# Substitutions in a minibinder against a Vibrio LysR-family regulator

The target is a LysR-family transcriptional regulator from Vibrio, and the sequence used here may represent one domain of it. The binding site is mostly helical, with an adjoining strand, and combines nonpolar side chains with polar and positively charged ones.

Target sequence: MAKDFYNNLDLNLLRTFLVIYQEKNLQKASTRLHVSAPALSKSLNRLRHHFDDQLFLKVPRGLSPTPFSDNLAQKIAPTFDTLNNNIKSLQEFAPSDLNGKLTIAISPFLLHAIGKDLFTEIHQQAPNVELHLVNWSKSSLEDISIGTSKLGINYDLPLSRKDIACQFITKDQFRVYVRKDHPIQDRIEFSDVQNYPIATLIAADWNLKESFAEKIIREVDITLQPNIVFRSELPSAILETISETNILFPSTGYIHIERYPNLKALSPIDTEQNLVKDILVYYPIKDKNDPTQQWLLSIITQLLEDWDK

Starting minibinder, 65 residues: SEKYRMKKILPDALIELKKKGYTPSQIEKVAKAFSAEIAEEDEDAEEYTFEEAIDIMENYIHFMD

The two are predicted to dock like this:
Amino acid sequence: MAKDFYNNLDLNLLRTFLVIYQEKNLQKASTRLHVSAPALSKSLNRLRHHFDDQLFLKVPRGLSPTPFSDNLAQKIAPTFDTLNNNIKSLQEFAPSDLNGKLTIAISPFLLHAIGKDLFTEIHQQAPNVELHLVNWSKSSLEDISIGTSKLGINYDLPLSRKDIACQFITKDQFRVYVRKDHPIQDRIEFSDVQNYPIATLIAADWNLKESFAEKIIREVDITLQPNIVFRSELPSAILETISETNILFPSTGYIHIERYPNLKALSPIDTEQNLVKDILVYYPIKDKNDPTQQWLLSIITQLLEDWDK
Amino acid sequence: SEKYRMKKILPDALIELKKKGYTPSQIEKVAKAFSAEIAEEDEDAEEYTFEEAIDIMENYIHFMD
Repeated sequence: MAKDFYNNLDLNLLRTFLVIYQEKNLQKASTRLHVSAPALSKSLNRLRHHFDDQLFLKVPRGLSPTPFSDNLAQKIAPTFDTLNNNIKSLQEFAPSDLNGKLTIAISPFLLHAIGKDLFTEIHQQAPNVELHLVNWSKSSLEDISIGTSKLGINYDLPLSRKDIACQFITKDQFRVYVRKDHPIQDRIEFSDVQNYPIATLIAADWNLKESFAEKIIREVDITLQPNIVFRSELPSAILETISETNILFPSTGYIHIERYPNLKALSPIDTEQNLVKDILVYYPIKDKNDPTQQWLLSIITQLLEDWDK
Repeated sequence: SEKYRMKKILPDALIELKKKGYTPSQIEKVAKAFSAEIAEEDEDAEEYTFEEAIDIMENYIHFMD
């Protein structure tokens, strides 16, 4: 902890630290802060003196934060986000003043799982909005770019569009869903795919050609032969089907399983990265400072980070 | 340690950077960048120890390509 010297560390200096940490490049940080490179060098020196730490080191691949910097950023970044949001609300942005159509494209895996919760929170704050939650489709990136969709929620996509930004929100631990009385009690092993058929969602741009189950199994053990018997764009069709069969349904961990008394979620046998997927929000880069955009990001982040409360 | 404005320190700091083995190109970049900054200083400009000024200029050299 830096010395408590009558709290001479100002908020502008802490903001400067966060911008350097986020950019990992002093030239980009100076541009974003609208300060000269010498001015930023002075700020870094003041930060180093205050915290008695180097904070950032030059390495062959660029700028590397120290462990102290990682810890500092983790502790103060949420506070600055809250402060920013509070100050922006004083610029007379009120969600209750929003009206018209608001469209959000969402991965089919997530839409049925979180759609009600997302509607509830948005409607409570913006009751005059006609909310459209639509499946992420092959047109969704273009819809986001031109504003037909305000933003999108999806997993990590292999894309390189310069007009769309993405923000990491949280990790999703996938689970396997089965009927309540399924022969598998509470844990599933990859070899179980030899004994039971599998149903999977179709999600455009993510798993259209190869199901999620086939991709995971090939990466773990190519000798296993998954039996995919059902694929659908409609989660309810799959959920009804598995409630009366021994079919396995691998999907998002965000399903409110308590709402399905005839189903259960099996514990994953493997916490490898193959079963953990990043959830991101995709939005037009021009909307980075748009109050409606920041409000929606806040709702989505809080909903997904506070899950299981 | 005594503190001075960057304008006062800069000539001696450039000599010290040369003594530390920085190249003429690096020293010229520091001189140009910090001279431009100094031109915008007012009566309330921040003051530095000599060692602080050297550290600031080394940050510039090491992190600005």

All structures and binding outcomes described here are computed predictions, not measurements.

In the starting complex, binder helix 2 lies against target P38, while helix 3 runs past target S41 and N45 and ends near target L26. Each mutant is made from the template, the best design so far, and compared with it.

## F to K at position 63

Changing F to K at position 63 makes the modelled interaction much weaker. Near the end of helix 3, binder F63 rests against target L26, L44, L57, K58 and L63. The mutant cannot be placed reliably on the target, so its contacts are unknown, but a charged amine probably suits these leucine-rich surroundings poorly. The template keeps F63.

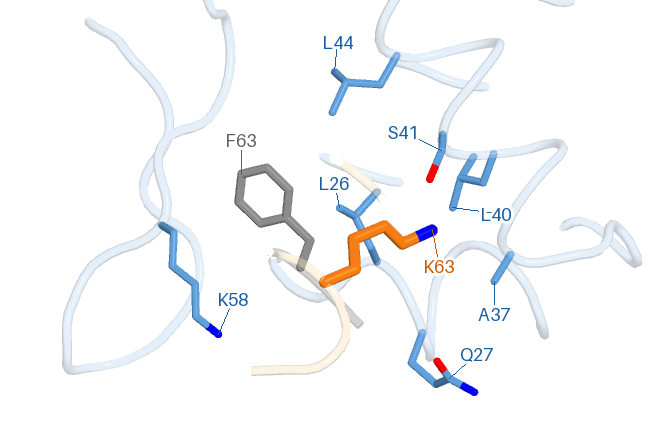
F to K at position 63, overlaid on the template's pose near target L26, L44 and K58, with the old side chain gray, the new one orange and target residues blue. Dashes in these pictures mark polar contacts in a single prediction; the description keeps to bonds found in a majority of the models.

## F to T at position 63

With F to T at position 63, predicted affinity is lower. Again the binding geometry is uncertain. Threonine is uncharged but short and partly polar, so, taken with the lysine result, this suggests that the target leucines favor a large nonpolar partner. F63 stays.

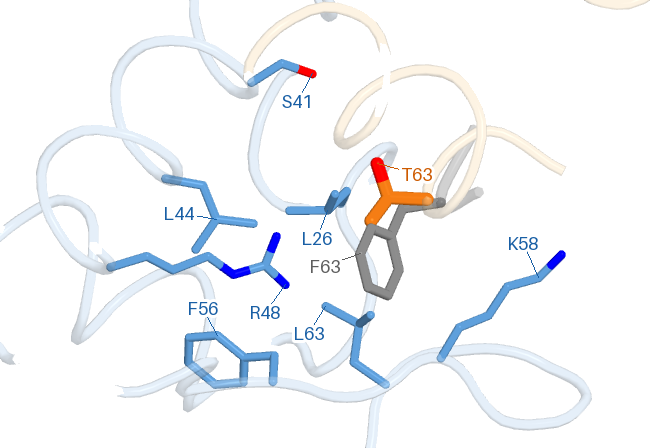
F to T at position 63, with target L26, L44, K58 and L63.

## M to F at position 64

Substituting M to F at position 64 is predicted to stabilize the complex greatly. Binder M64 touches target L26, Q27 and A37. Phenylalanine keeps those neighbors and also reaches target S30 and L40. Its broad, rigid ring likely covers this surface more fully than flexible methionine does. This mutant becomes the template.

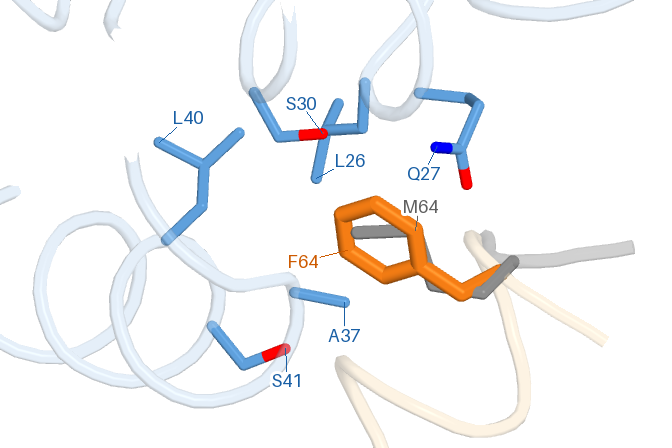
M to F at position 64, among target L26, Q27, S30, A37 and L40.

## Y to F at position 60

Predicted binding is essentially unchanged by Y to F at position 60. Either ring on helix 3 lies against target A37 and P38, and the hydrogen bond from the binder backbone to target S41 persists. The tyrosine hydroxyl therefore seems dispensable. With nothing gained, the template retains Y60.

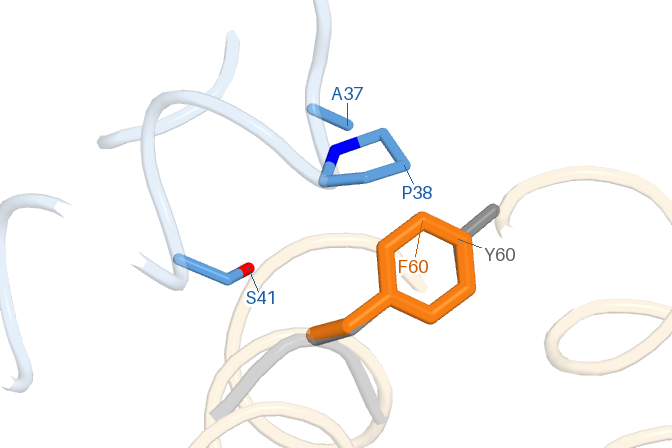
Y to F at position 60, beside target A37, P38 and S41.

## E to R at position 37

The mutant with E to R at position 37 is expected to be a far weaker binder. In the template, E37 on helix 2 hydrogen-bonds to target S36 and leans on P38. No dependable arrangement emerges for the mutant. Arginine cannot accept a hydrogen bond as a carboxylate does, and it may be repelled by nearby target K42. E37 is kept.

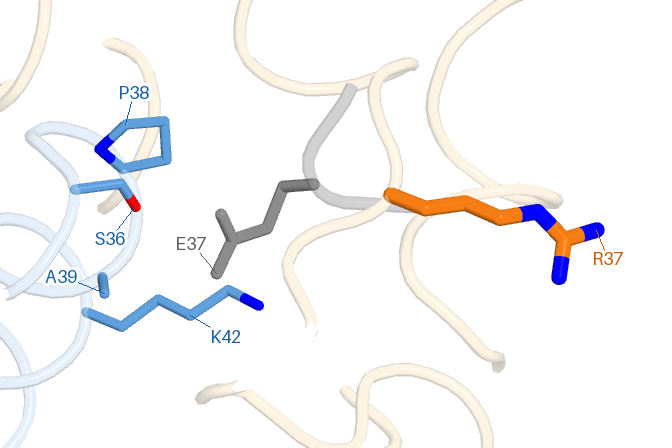
E to R at position 37, near target S36, P38 and K42.

## I to L at position 56

Predicted affinity is much lower after I to L at position 56. Binder I56, on helix 3, nestles against target S41, K42 and N45, whereas the mutant's placement is uncertain. The two side chains match in size and are similarly hydrophobic, so the position of the branch may matter to the fit. The template keeps I56.

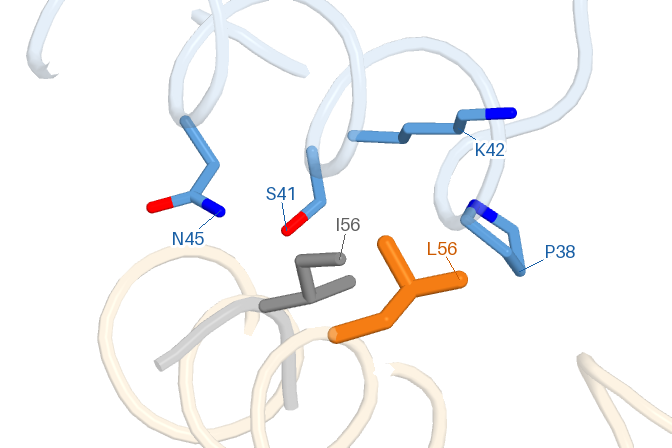
I to L at position 56, facing target S41, K42 and N45.

## E to M at position 46

E to M at position 46 reduces predicted binding. From a binder loop, E46 forms a salt bridge with target R46, while methionine finds no lasting partner. Elsewhere, binder N59 loses its hydrogen bond and packing with target S41, and binder F64 loses touch with target S30. The charge pair may help hold the binder in position, and E46 stays.

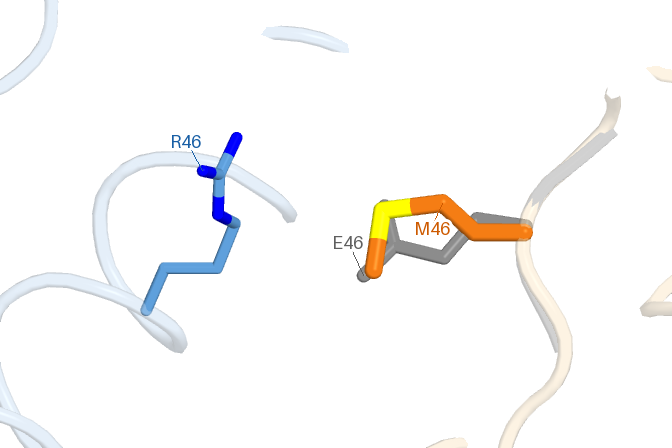
E to M at binder position 46, opposite target R46.

## I to N at position 56

The modelled interaction gets much weaker with I to N at position 56. Asparagine still touches target K42 and hydrogen-bonds to N45, but gives up isoleucine's packing against S41 and N45. Binder Y48, D55 and N59 gain hydrogen bonds, while binder E37 loses target S36 and P38, and binder N59 no longer rests on target S41. The added polar contacts apparently cannot replace isoleucine's fit, and the substitution is dropped.

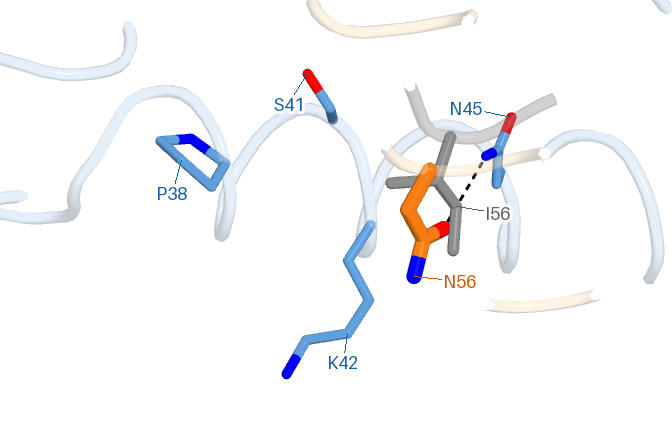
I to N at position 56, with target S41, K42 and N45.

## I to W at position 56

I to W at position 56 is predicted to destabilize the complex severely. Tryptophan lies against target P38, S41 and K42 and hydrogen-bonds to the P38 backbone, but leaves N45. Binder E46 and Y48 gain polar contacts with target K42, and binder F63 trades target L57 for R48. Binder E37 and N59 lose their packing against target P38 and S41, respectively.

The bulky ring seems to shift the interface. Together with leucine and asparagine, it points to a need for isoleucine's particular shape, and I56 remains.

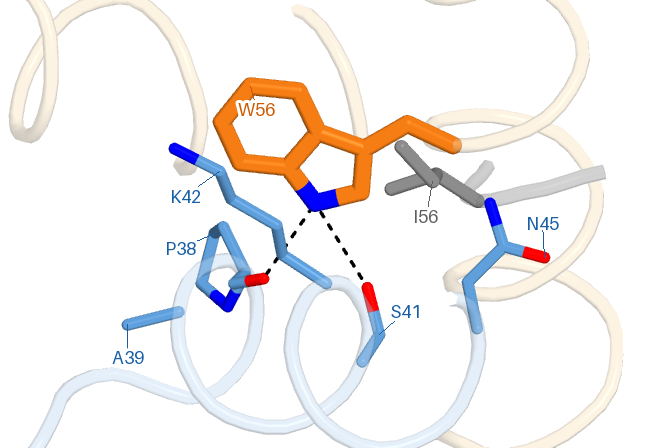
I to W at position 56, alongside target P38, S41, K42 and N45.

## E to S at position 40

After E to S at position 40, predicted affinity is about the same. Neither side chain at this helix 2 position makes a persistent contact with the target, which plausibly explains why removing the charge matters so little. The template does not change.

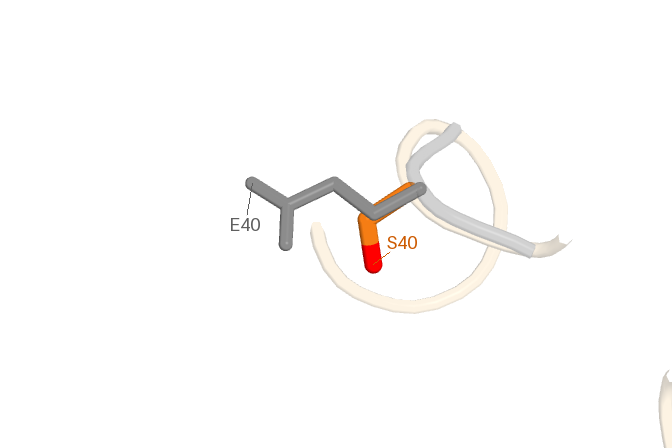
E to S at position 40, with no target residue close enough to be drawn.

## Y to M at position 60

Y to M at position 60 gives what is expected to be a weaker binder. Methionine keeps the contact with target P38 but loses A37, and the binder backbone's hydrogen bond to target S41 also disappears. Since phenylalanine preserves both, an aromatic ring probably helps seat this part of helix 3. Y60 is retained.

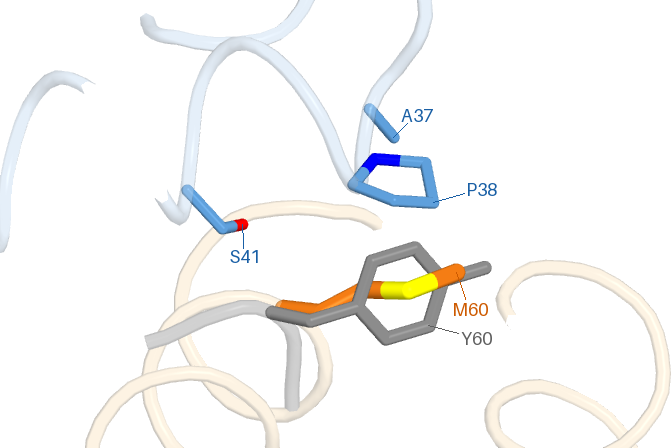
Y to M at position 60, next to target A37, P38 and S41.

## D to E at position 55

Predicted binding is improved by D to E at position 55. Binder D55, on helix 3, only grazes target N45, whereas glutamate forms a hydrogen bond with target H49. The charge is the same, so the benefit likely comes from the extra methylene bringing the carboxylate within reach of the histidine. E55 joins F64 in the template.

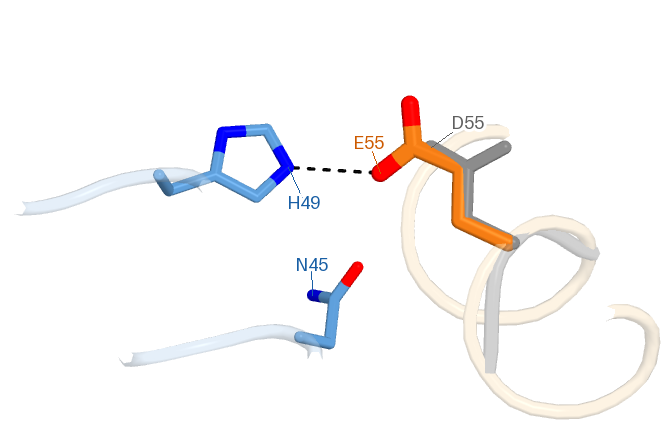
D to E at position 55, near target N45 and H49.

## Y to D at position 60

With Y to D at position 60, predicted binding is sharply reduced. The template's ring covers target A37 and P38, but the mutant has no trustworthy bound structure to compare. Aspartate removes the ring and would put a charge beside nonpolar residues, which may explain why it costs more than methionine. Y60 stays.

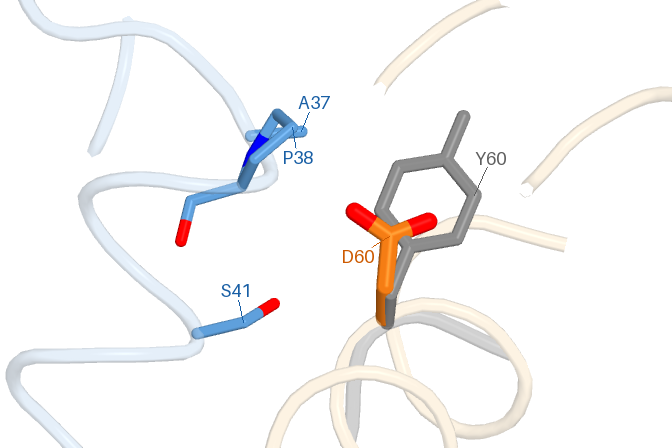
Y to D at position 60, with target A37, P38 and S41.

## E to Y at position 55

E to Y at position 55 leaves predicted affinity far lower. Tyrosine gives up the hydrogen bond to target H49, instead lying against target N45 and R48 and hydrogen-bonding to R48 and Q54. Binder I56 gains a backbone hydrogen bond to target S41, and binder H62 meets target K58. However, binder N59 loses its hydrogen bond to the target S41 backbone and its packing against S41 and L44. These losses may outweigh the gains, though the contacts alone do not explain so large a drop. The template keeps E55.

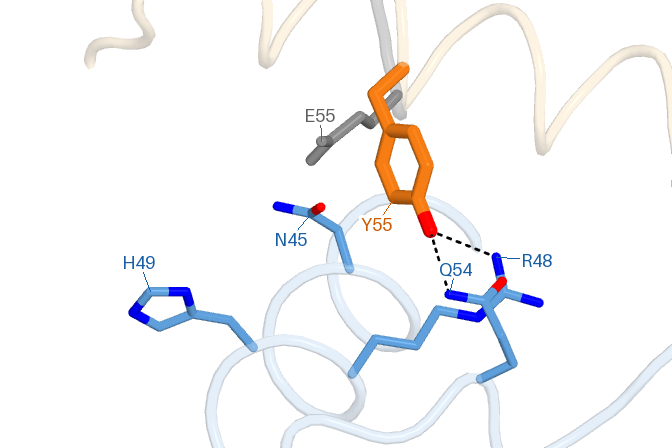
E to Y at position 55, among target N45, R48, H49 and Q54.

## N to I at position 59

The modelled interaction gets stronger with N to I at position 59. On helix 3, binder N59 hydrogen-bonds to target R48 and the S41 backbone, and touches S41 and L44. Isoleucine forfeits those bonds but fits against target S41, L44, N45 and R48. Binder Y60 also loses its backbone hydrogen bond to target S41, and binder F63 loses target L44. Broader nonpolar packing, against the leucine and the carbon portions of its polar neighbors, appears to more than compensate. I59 is carried forward.

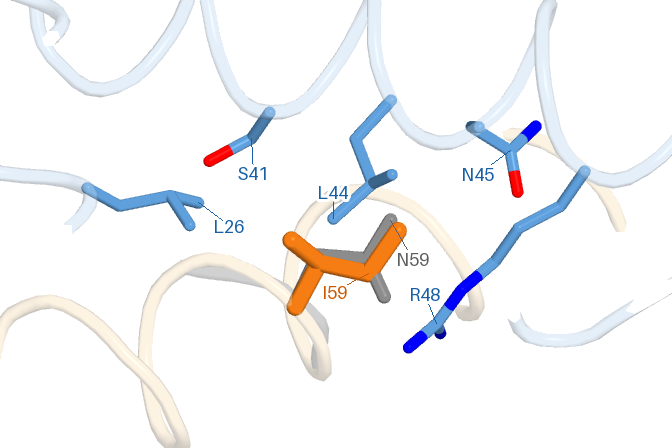
N to I at position 59, facing target S41, L44, N45 and R48.

## The resulting design

The best design overall combines M to F at position 64, D to E at position 55 and N to I at position 59. Its predicted affinity is much higher than that of the starting minibinder, and its interface is modelled with confidence.

Final sequence: SEKYRMKKILPDALIELKKKGYTPSQIEKVAKAFSAEIAEEDEDAEEYTFEEAIEIMEIYIHFFD

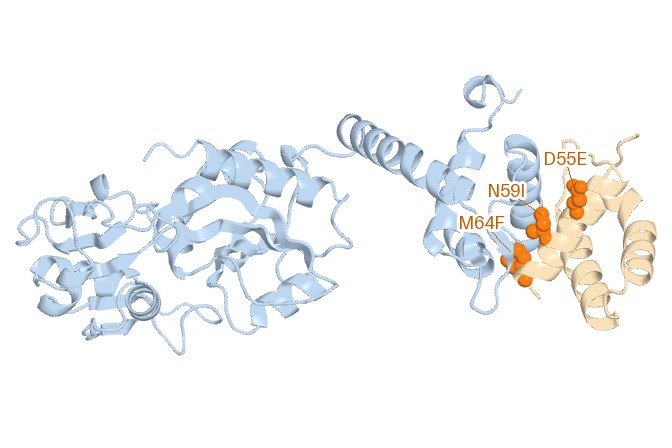
The final complex, with the target pale blue, the binder pale orange and side chains that differ from the start shown as orange spheres.

## What this target wants from a binder

The predictions favor a largely nonpolar face on binder helix 3. I56 and I59 lie along the target helix that carries S41 and N45, and an aromatic residue at binder position 60, either Y or F, covers target A37 and P38. Phenylalanines at binder positions 63 and 64 meet the leucine-rich surface around target L26.

Around that face, the predictions favor glutamates that reach specific partners: binder E37 to target S36, binder E46 to target R46, and binder E55 to target H49. Binder A33, F34 and Y48 also touch the target but are untested, while position 40 tolerates serine.

The substitutions to avoid, by these predictions, are charged or small polar residues at position 63, loss of the ring at 60, charge reversal at 37, loss of the charge at 46 and a bulky tyrosine at 55. Position 56 is best left as isoleucine, since even leucine is strongly disfavored. Extra hydrogen bonds do not by themselves raise predicted affinity here, and they seem to help only when the side chain also fits its surroundings.